# Minibinder edits against a LuxR family regulator

The target is a two-component transcriptional regulator of the LuxR family, from Geobacteraceae.

Target sequence: MRKIKTILMSDQILVRQCLWVLLEKAPELDLAAQLDFAATELEEVLELHSDLVIIDPDSSDIDGSDTIRSLVSGTFPAKALILSGRAEPKRVADLLNAGASGFVPKSSPVDELLWAVKAVTGNGFYLPPELDAVVRRKGSTWSAAQPQQVILTPREHDIMVLLAQGKSSRAVSEQLLISVKTVEAHRAHIMKKLGLSGMAALAKYALRAGFIPLD

Starting binder sequence: NEEKKEILEALLRWVRQFYSFIIREEDREEILPFAIFAFRTIIRYFKKLGVSKEIREKLKEMKDSLENMSADEIKETFGEVEKLIEKLADQ

Modelled complex:
Amino acid sequence: MRKIKTILMSDQILVRQCLWVLLEKAPELDLAAQLDFAATELEEVLELHSDLVIIDPDSSDIDGSDTIRSLVSGTFPAKALILSGRAEPKRVADLLNAGASGFVPKSSPVDELLWAVKAVTGNGFYLPPELDAVVRRKGSTWSAAQPQQVILTPREHDIMVLLAQGKSSRAVSEQLLISVKTVEAHRAHIMKKLGLSGMAALAKYALRAGFIPLD
Amino acid sequence: NEEKKEILEALLRWVRQFYSFIIREEDREEILPFAIFAFRTIIRYFKKLGVSKEIREKLKEMKDSLENMSADEIKETFGEVEKLIEKLADQ
């Protein structure tokens, strides 16, 4: 069987060197180069005419999407497999839309990375089950399912935002001119609808969804 | 619970992808390491999803038995696991 010419790109030097040693165990791979992600000129990567590029973009201000687009297009397209500790569904969808063939979280065991390599190079696609559940393809476009596209009523949304900002039920009651009992009933219903437990989880949800500012 | 079903359906797709790899492979030594990995993955997700301890222990016993199985027996075992995941996803 022809070996798969493979490049590893990462700015995390110790991680990259350890991954290189682990990938040497995969007899189907021809490990041609390990490169810096940010410092390497794209032309240099393209001139290698690789079949697979494993990209770890984590220590770079560059999110990797433009690099992926360049690698997967052109005369000698490579497959791109992303290895990252940042596995937010929206970000994963963006990388897939850029043309990545798969994504492996850095929290994964090495066996998962080796399996992902086999899946991607076998003309397949790879997402771990947890990401596959929430990152969905429609036609040629990937999108992240929001954590339950829950439609809060306008009243529920207003209450959720104020509670996520740390306001007490009494403060919310005073601001929205409804009873404290009504605020607490809505709070319970909102938490059930969102599948959340505790005010810390609600704050995290609201921050992630963009309903309250990060600053 | 809809979230649990989505993850179980994704796990089912993952297992089917894995099975399509091993079904054509005749070399036990090529199959076994990936089979062990697949069982570890399934058990991890079952624990995360709150699948009963009884079912998880059964999967652990099947995993421990893989080293004594032929390639064909490993493939049959994954057929049984696929059906189990499908049943759980339909609940």

Every structure and binding outcome here comes from computation rather than experiment.

Mutant 1. The starting design is the first parent, and the edit is lysine in place of Glu6, which reaches from the binder's first helix to form a salt bridge with target Arg136. With this edit, predicted binding holds about steady. Lys6 only grazes target Ala133, and binder Tyr45 loses its hydrogen bond to the backbone of target Glu130. The salt bridge appears dispensable, but the edit is not kept.

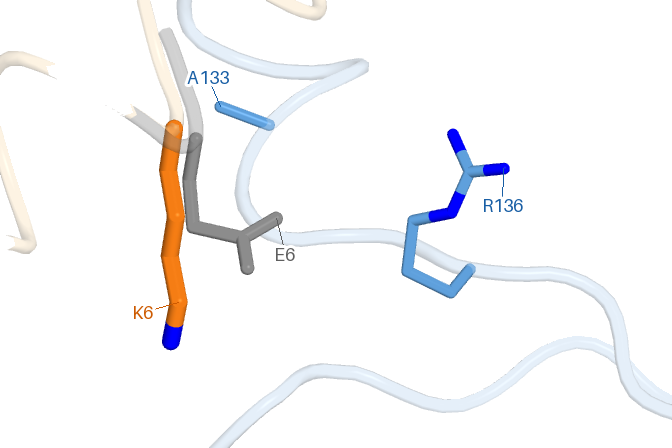
Lysine (orange) in place of binder Glu6 (gray), with target Ala133 and Arg136 in blue. Only one of the repeated predictions is pictured each time, with dashes for its possible hydrogen bonds; some don't hold up in repeat predictions, and the text doesn't count them.

Mutant 2. Aspartate goes in place of Ala10, a first-helix residue nestled against target Pro129, Asp132 and Ala133. This mutant is predicted to bind far more weakly than the parent and is dropped. No reliable pose emerges. A carboxylate probably fares badly in this close space, next to the negative charge of target Asp132.

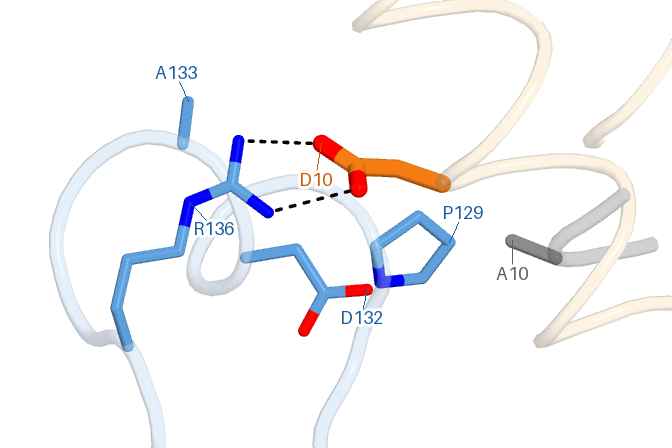
Aspartate in place of binder Ala10, with target Pro129, Asp132, Ala133 and Arg136.

Mutant 3. The binder takes phenylalanine in place of Leu11, and methionine in place of both Arg40 and Lys48. Leu11 touches target Pro129, while Arg40 and Lys48, on the second helix, pair with target Asp111 and Glu130 respectively. Predicted binding suffers, and the parent stays. Phe11 still meets Pro129, Met40 has no lasting partner, and Met48 makes a backbone hydrogen bond with target Lys204. Contacts also change elsewhere, with binder Tyr45 leaving Pro129. Losing the original salt bridges may outweigh the gains, though no single edit can be blamed.

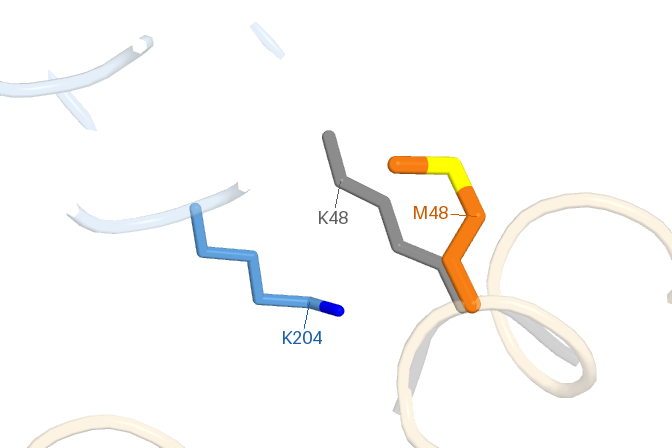
Methionine in place of binder Lys48, with target Lys204 and the parent overlaid on the new pose.

Mutant 4. The edits are isoleucine in place of Ala10, leucine in place of Phe34 and tyrosine in place of Lys48. In the parent, Ala10 sits against target Pro129, Asp132 and Ala133, Phe34 lies on target Trp115 and Lys118, and Lys48 pairs with target Glu130. Computed affinity is far lower than the parent's, and none is kept. The binder cannot be placed with confidence. Crowding at position 10 is plausible, but the other edits may contribute.

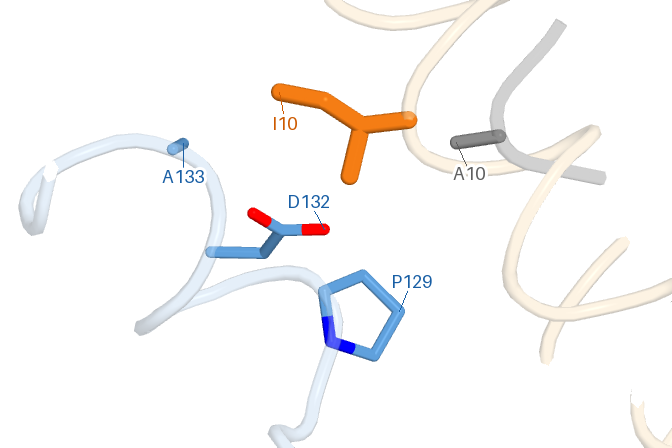
Isoleucine in place of binder Ala10, with target Pro129, Asp132 and Ala133.

Mutant 5. Valine goes in place of both Glu6 and Ala10, and methionine in place of Lys48. The old residues contact, respectively, target Arg136, the patch around target Pro129, and target Glu130. These edits give looser predicted binding, so the parent stays. The binder shifts: Val6 has no stable contact, Val10 meets target Pro129, Ala133 and Ile151, and Met48 reaches target His157. Binder Leu11, Trp14 and Gln17 lose packing contacts. The branched valine at position 10 may displace the first helix, although its effect is not isolated.

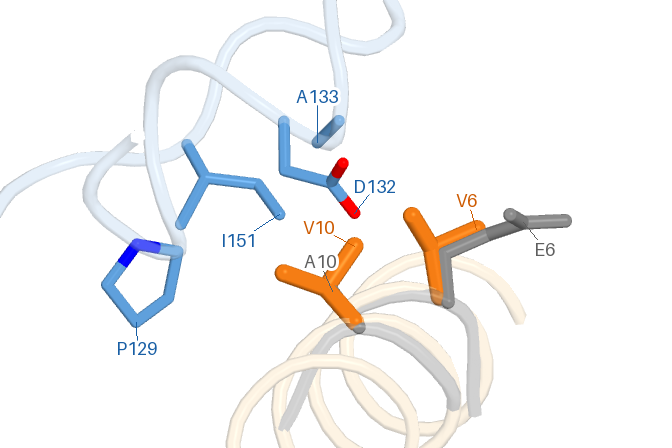
Valines in place of binder Ala10 and Glu6, with target Pro129, Asp132, Ala133 and Ile151 and the parent overlaid on the new pose.

Mutant 6. Glutamine goes in place of Arg44, a second-helix residue with no consistent target partner. The mutant is expected to bind about as strongly as the parent, which is retained. Gln44 finds no partner either, suggesting that this position contributes little in this parent.

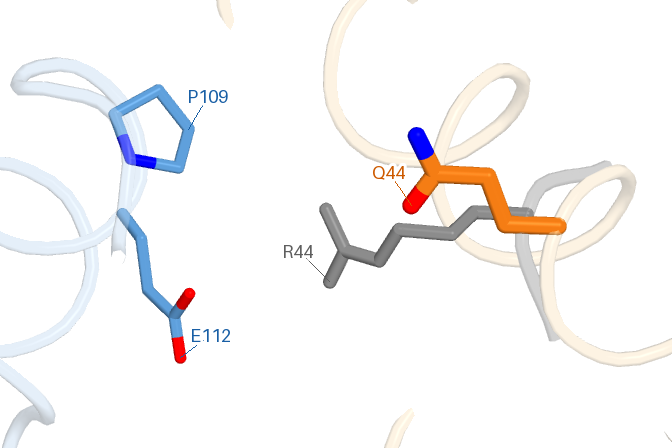
Glutamine in place of binder Arg44, with target Pro109 and Glu112.

Mutant 7. Glutamate goes in place of Phe18, whose ring extends from the first helix onto target Trp115. Modelled binding suffers greatly, and the edit is dropped. There is no dependable pose to inspect. The likely cost is trading a hydrophobic contact for a charge that must shed water to sit against the indole ring.

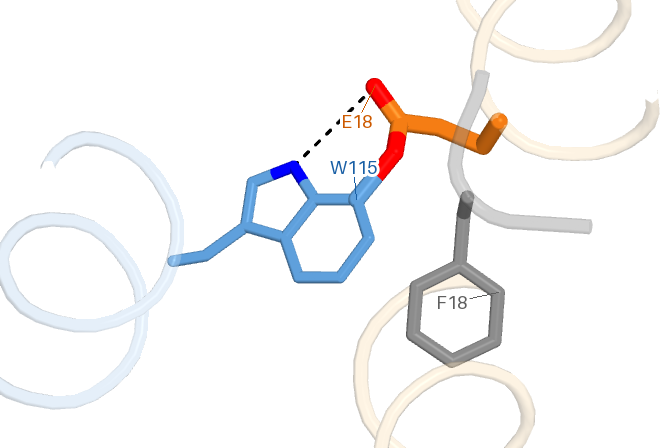
Glutamate in place of binder Phe18, with target Trp115.

Mutant 8. Phenylalanine goes in place of Pro33, which lies in the second helix and makes no sustained contact with the target. Predicted affinity is higher, and this mutant becomes the parent. Phe33 rests against target Asp111 and Leu114, and binder Glu30 gains a salt bridge to target Lys118, though binder Gln17 loses its packing against target Trp115. The ring probably extends the hydrophobic interface, and removing a proline may also steady the helix.

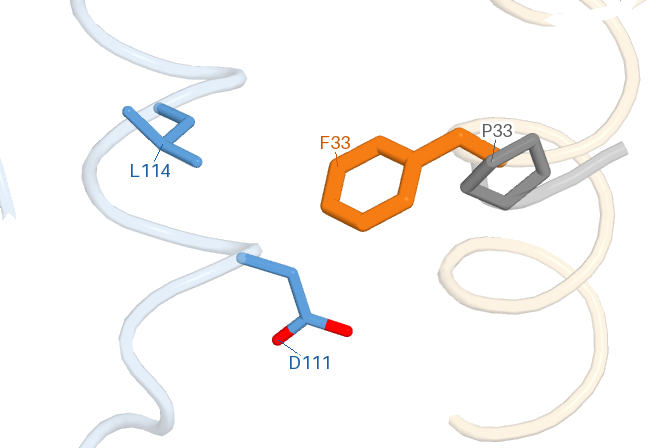
Phenylalanine in place of binder Pro33, with target Asp111 and Leu114.

Mutant 9. Glutamine goes in place of Arg13, a first-helix residue that forms a salt bridge with target Asp132 while lying near the like charge of target Arg136. This binder is predicted to bind far more weakly than the parent and is set aside. Gln13 holds no steady contact. The salt bridge seems to be worth much more than any relief from repulsion.

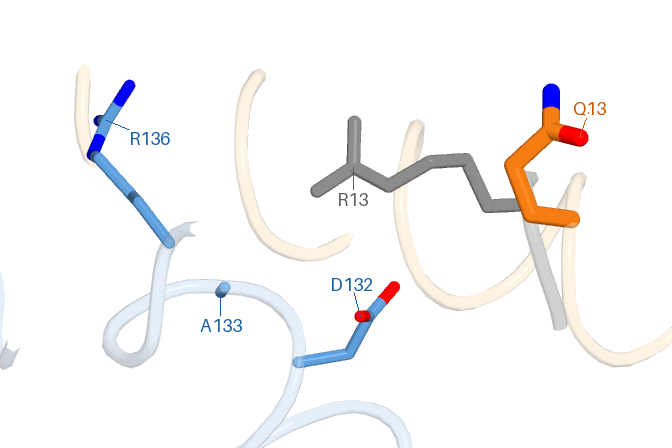
Glutamine in place of binder Arg13, with target Asp132, Ala133 and Arg136.

Mutant 10. Leucine goes in place of Phe34, a second-helix residue that in this parent covers target Leu114, Trp115 and Lys118. Computed binding suffers, and the parent stays. Leu34 reaches only Lys118, and binder Phe33 loses Leu114, while binder Arg44 gains a salt bridge to target Glu112. Leucine is probably too small to span the surface that the ring covers.

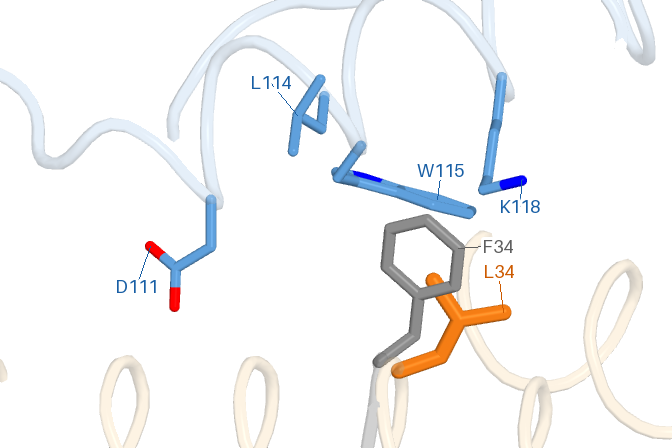
Leucine in place of binder Phe34, with target Asp111, Leu114, Trp115 and Lys118.

Mutant 11. Valine goes in place of Phe18, which leans on target Trp115. Predicted affinity is similar to the parent's, and the edit is not carried forward. Val18 still touches Trp115, and binder Gln17 regains its packing there. Together with mutant 7, this suggests that position 18 needs nonpolar character more than an aromatic ring.

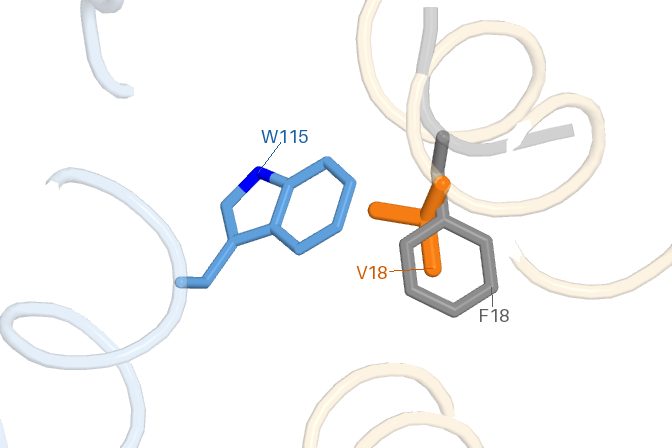
Valine in place of binder Phe18, with target Trp115.

Mutant 12. Proline goes in place of Arg13, the binder's salt-bridge partner for target Asp132. With this edit, predicted binding is far looser, and the parent stays. Pro13 does not engage the target, and binder Tyr45 loses its hydrogen bond to the backbone of target Glu130. Proline may distort the helix, but glutamine is also very costly here, so the missing salt bridge is the likeliest shared cause.

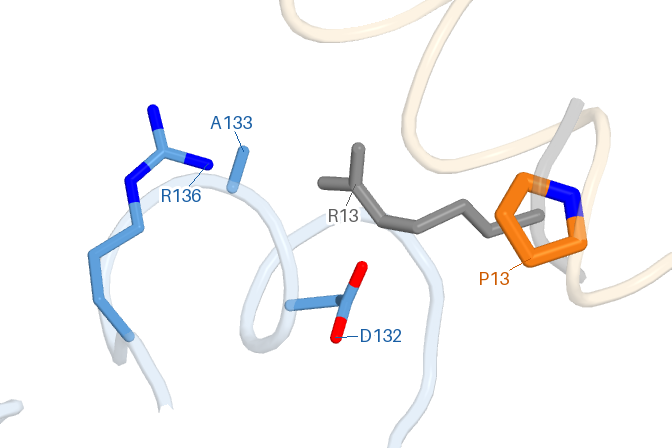
Proline in place of binder Arg13, with target Asp132, Ala133 and Arg136.

Mutant 13. The binder takes phenylalanine in place of Trp14, lysine in place of Arg40 and isoleucine in place of Val51. Trp14, on the first helix, hydrogen-bonds to target Tyr126 and touches target Pro129; Arg40 pairs with target Asp111; Val51 sits in a loop without a regular target contact. The mutant is expected to bind about as strongly as the parent and is not kept. Phe14 lies against Tyr126 and Pro129, Lys40 preserves the salt bridge, and Ile51 stays unengaged. Binder Gln17 regains packing against target Trp115. These conservative edits appear to preserve the chemistry that matters, though opposing effects could cancel.

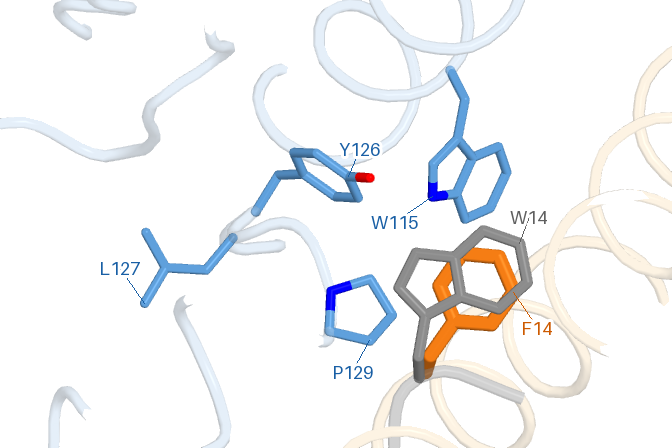
Phenylalanine in place of binder Trp14, with target Trp115, Tyr126, Leu127 and Pro129.

Mutant 14. Phenylalanine in place of Trp14 and lysine in place of Arg40 now come with methionine in place of Tyr45. Trp14 contacts target Tyr126 and Pro129, and Arg40 pairs with target Asp111. Tyr45, on the second helix, lies against target Pro129 and Glu130 and hydrogen-bonds to the latter's backbone and side chain. Predicted binding improves, and all three edits enter the new parent. Phe14 and Lys40 behave as in mutant 13, while Met45 keeps the tyrosine's packing without its hydrogen bonds. Binder Thr41 now meets Pro129, and binder Arg44 forms a salt bridge with Glu130. Comparison with mutant 13 points to Met45, whose flexible chain may let its neighbours approach, but this edit is never tested alone.

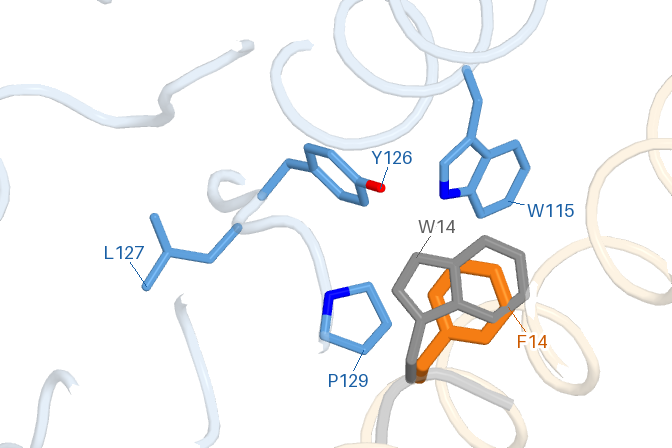
Phenylalanine in place of binder Trp14, shown with target Trp115, Tyr126, Leu127 and Pro129.

Mutant 15. The edits are glutamine in place of Glu6, phenylalanine in place of Gln17 and arginine in place of Phe37. Glu6 pairs with target Arg136, and Gln17 touches target Trp115 and hydrogen-bonds to the backbone of target Phe125. Phe37, on the second helix, lies across target Asp111, Glu112 and Trp115. Computed affinity is far lower, and the parent stays. The pose is too uncertain to assign contacts. Burying a charge at position 37 or losing the hydrogen bond from position 17 could each be responsible.

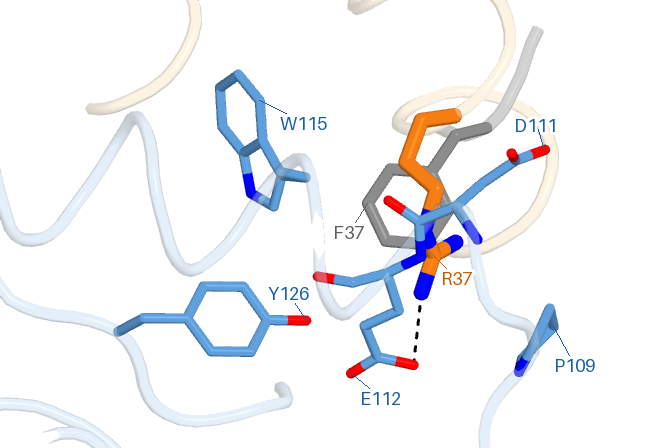
Arginine in place of binder Phe37, with target Pro109, Asp111, Glu112, Trp115 and Tyr126.

Mutant 16. Leucine goes in place of Phe37, the ring lying over target Asp111, Glu112 and Trp115. This edit gives far looser predicted binding and is dropped. The pose shifts, yet Leu37 touches the same residues, so its contacts alone do not explain the loss. The broad, flat ring may be needed to seat the binder.

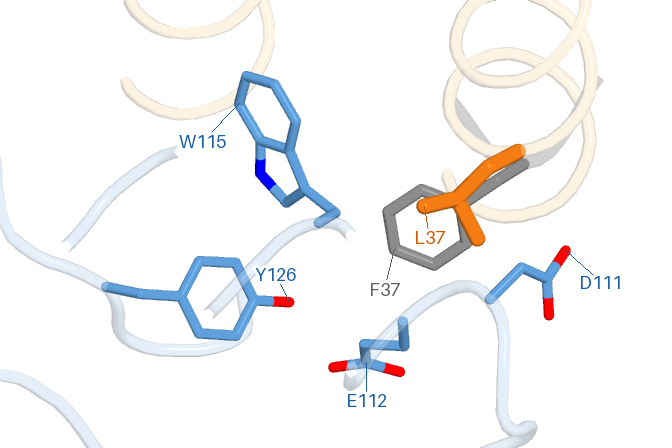
Leucine in place of binder Phe37, with target Asp111, Glu112, Trp115 and Tyr126.

The best design overall is mutant 14, with phenylalanine in place of both Trp14 and Pro33, lysine in place of Arg40 and methionine in place of Tyr45. Its predicted binding is far better than the starting design's, and its interface is modelled with confidence.

Final binder sequence: NEEKKEILEALLRFVRQFYSFIIREEDREEILFFAIFAFKTIIRMFKKLGVSKEIREKLKEMKDSLENMSADEIKETFGEVEKLIEKLADQ

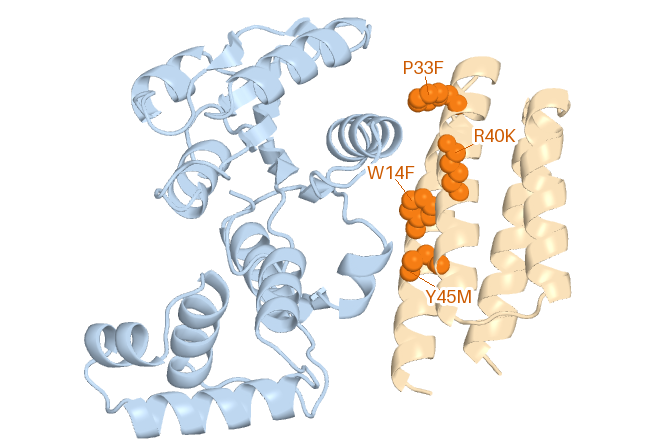
The whole final complex, with the target in pale blue, the binder in pale orange and side chains that differ from the start as orange spheres.

The predictions favor a binder that covers target Leu114 and Trp115 with hydrophobic side chains. Phenylalanine is preferred at binder positions 33, 34 and 37, while position 18 accepts either phenylalanine or valine. Around target Tyr126 and Pro129, they favor a small residue such as alanine at binder position 10, accept either tryptophan or phenylalanine at 14, and probably prefer methionine at 45.

Among charged contacts, binder Arg13 pairing with target Asp132 has the clearest support. Binder position 40 appears to accept arginine or lysine opposite target Asp111, and position 6 tolerates charge reversal. The predictions disfavor acidic residues at binder positions 10 and 18, loss of Arg13, and leucine at 34 or especially 37. Bulk at 10 and arginine at 37 also look unfavorable, though that evidence comes only from combined edits.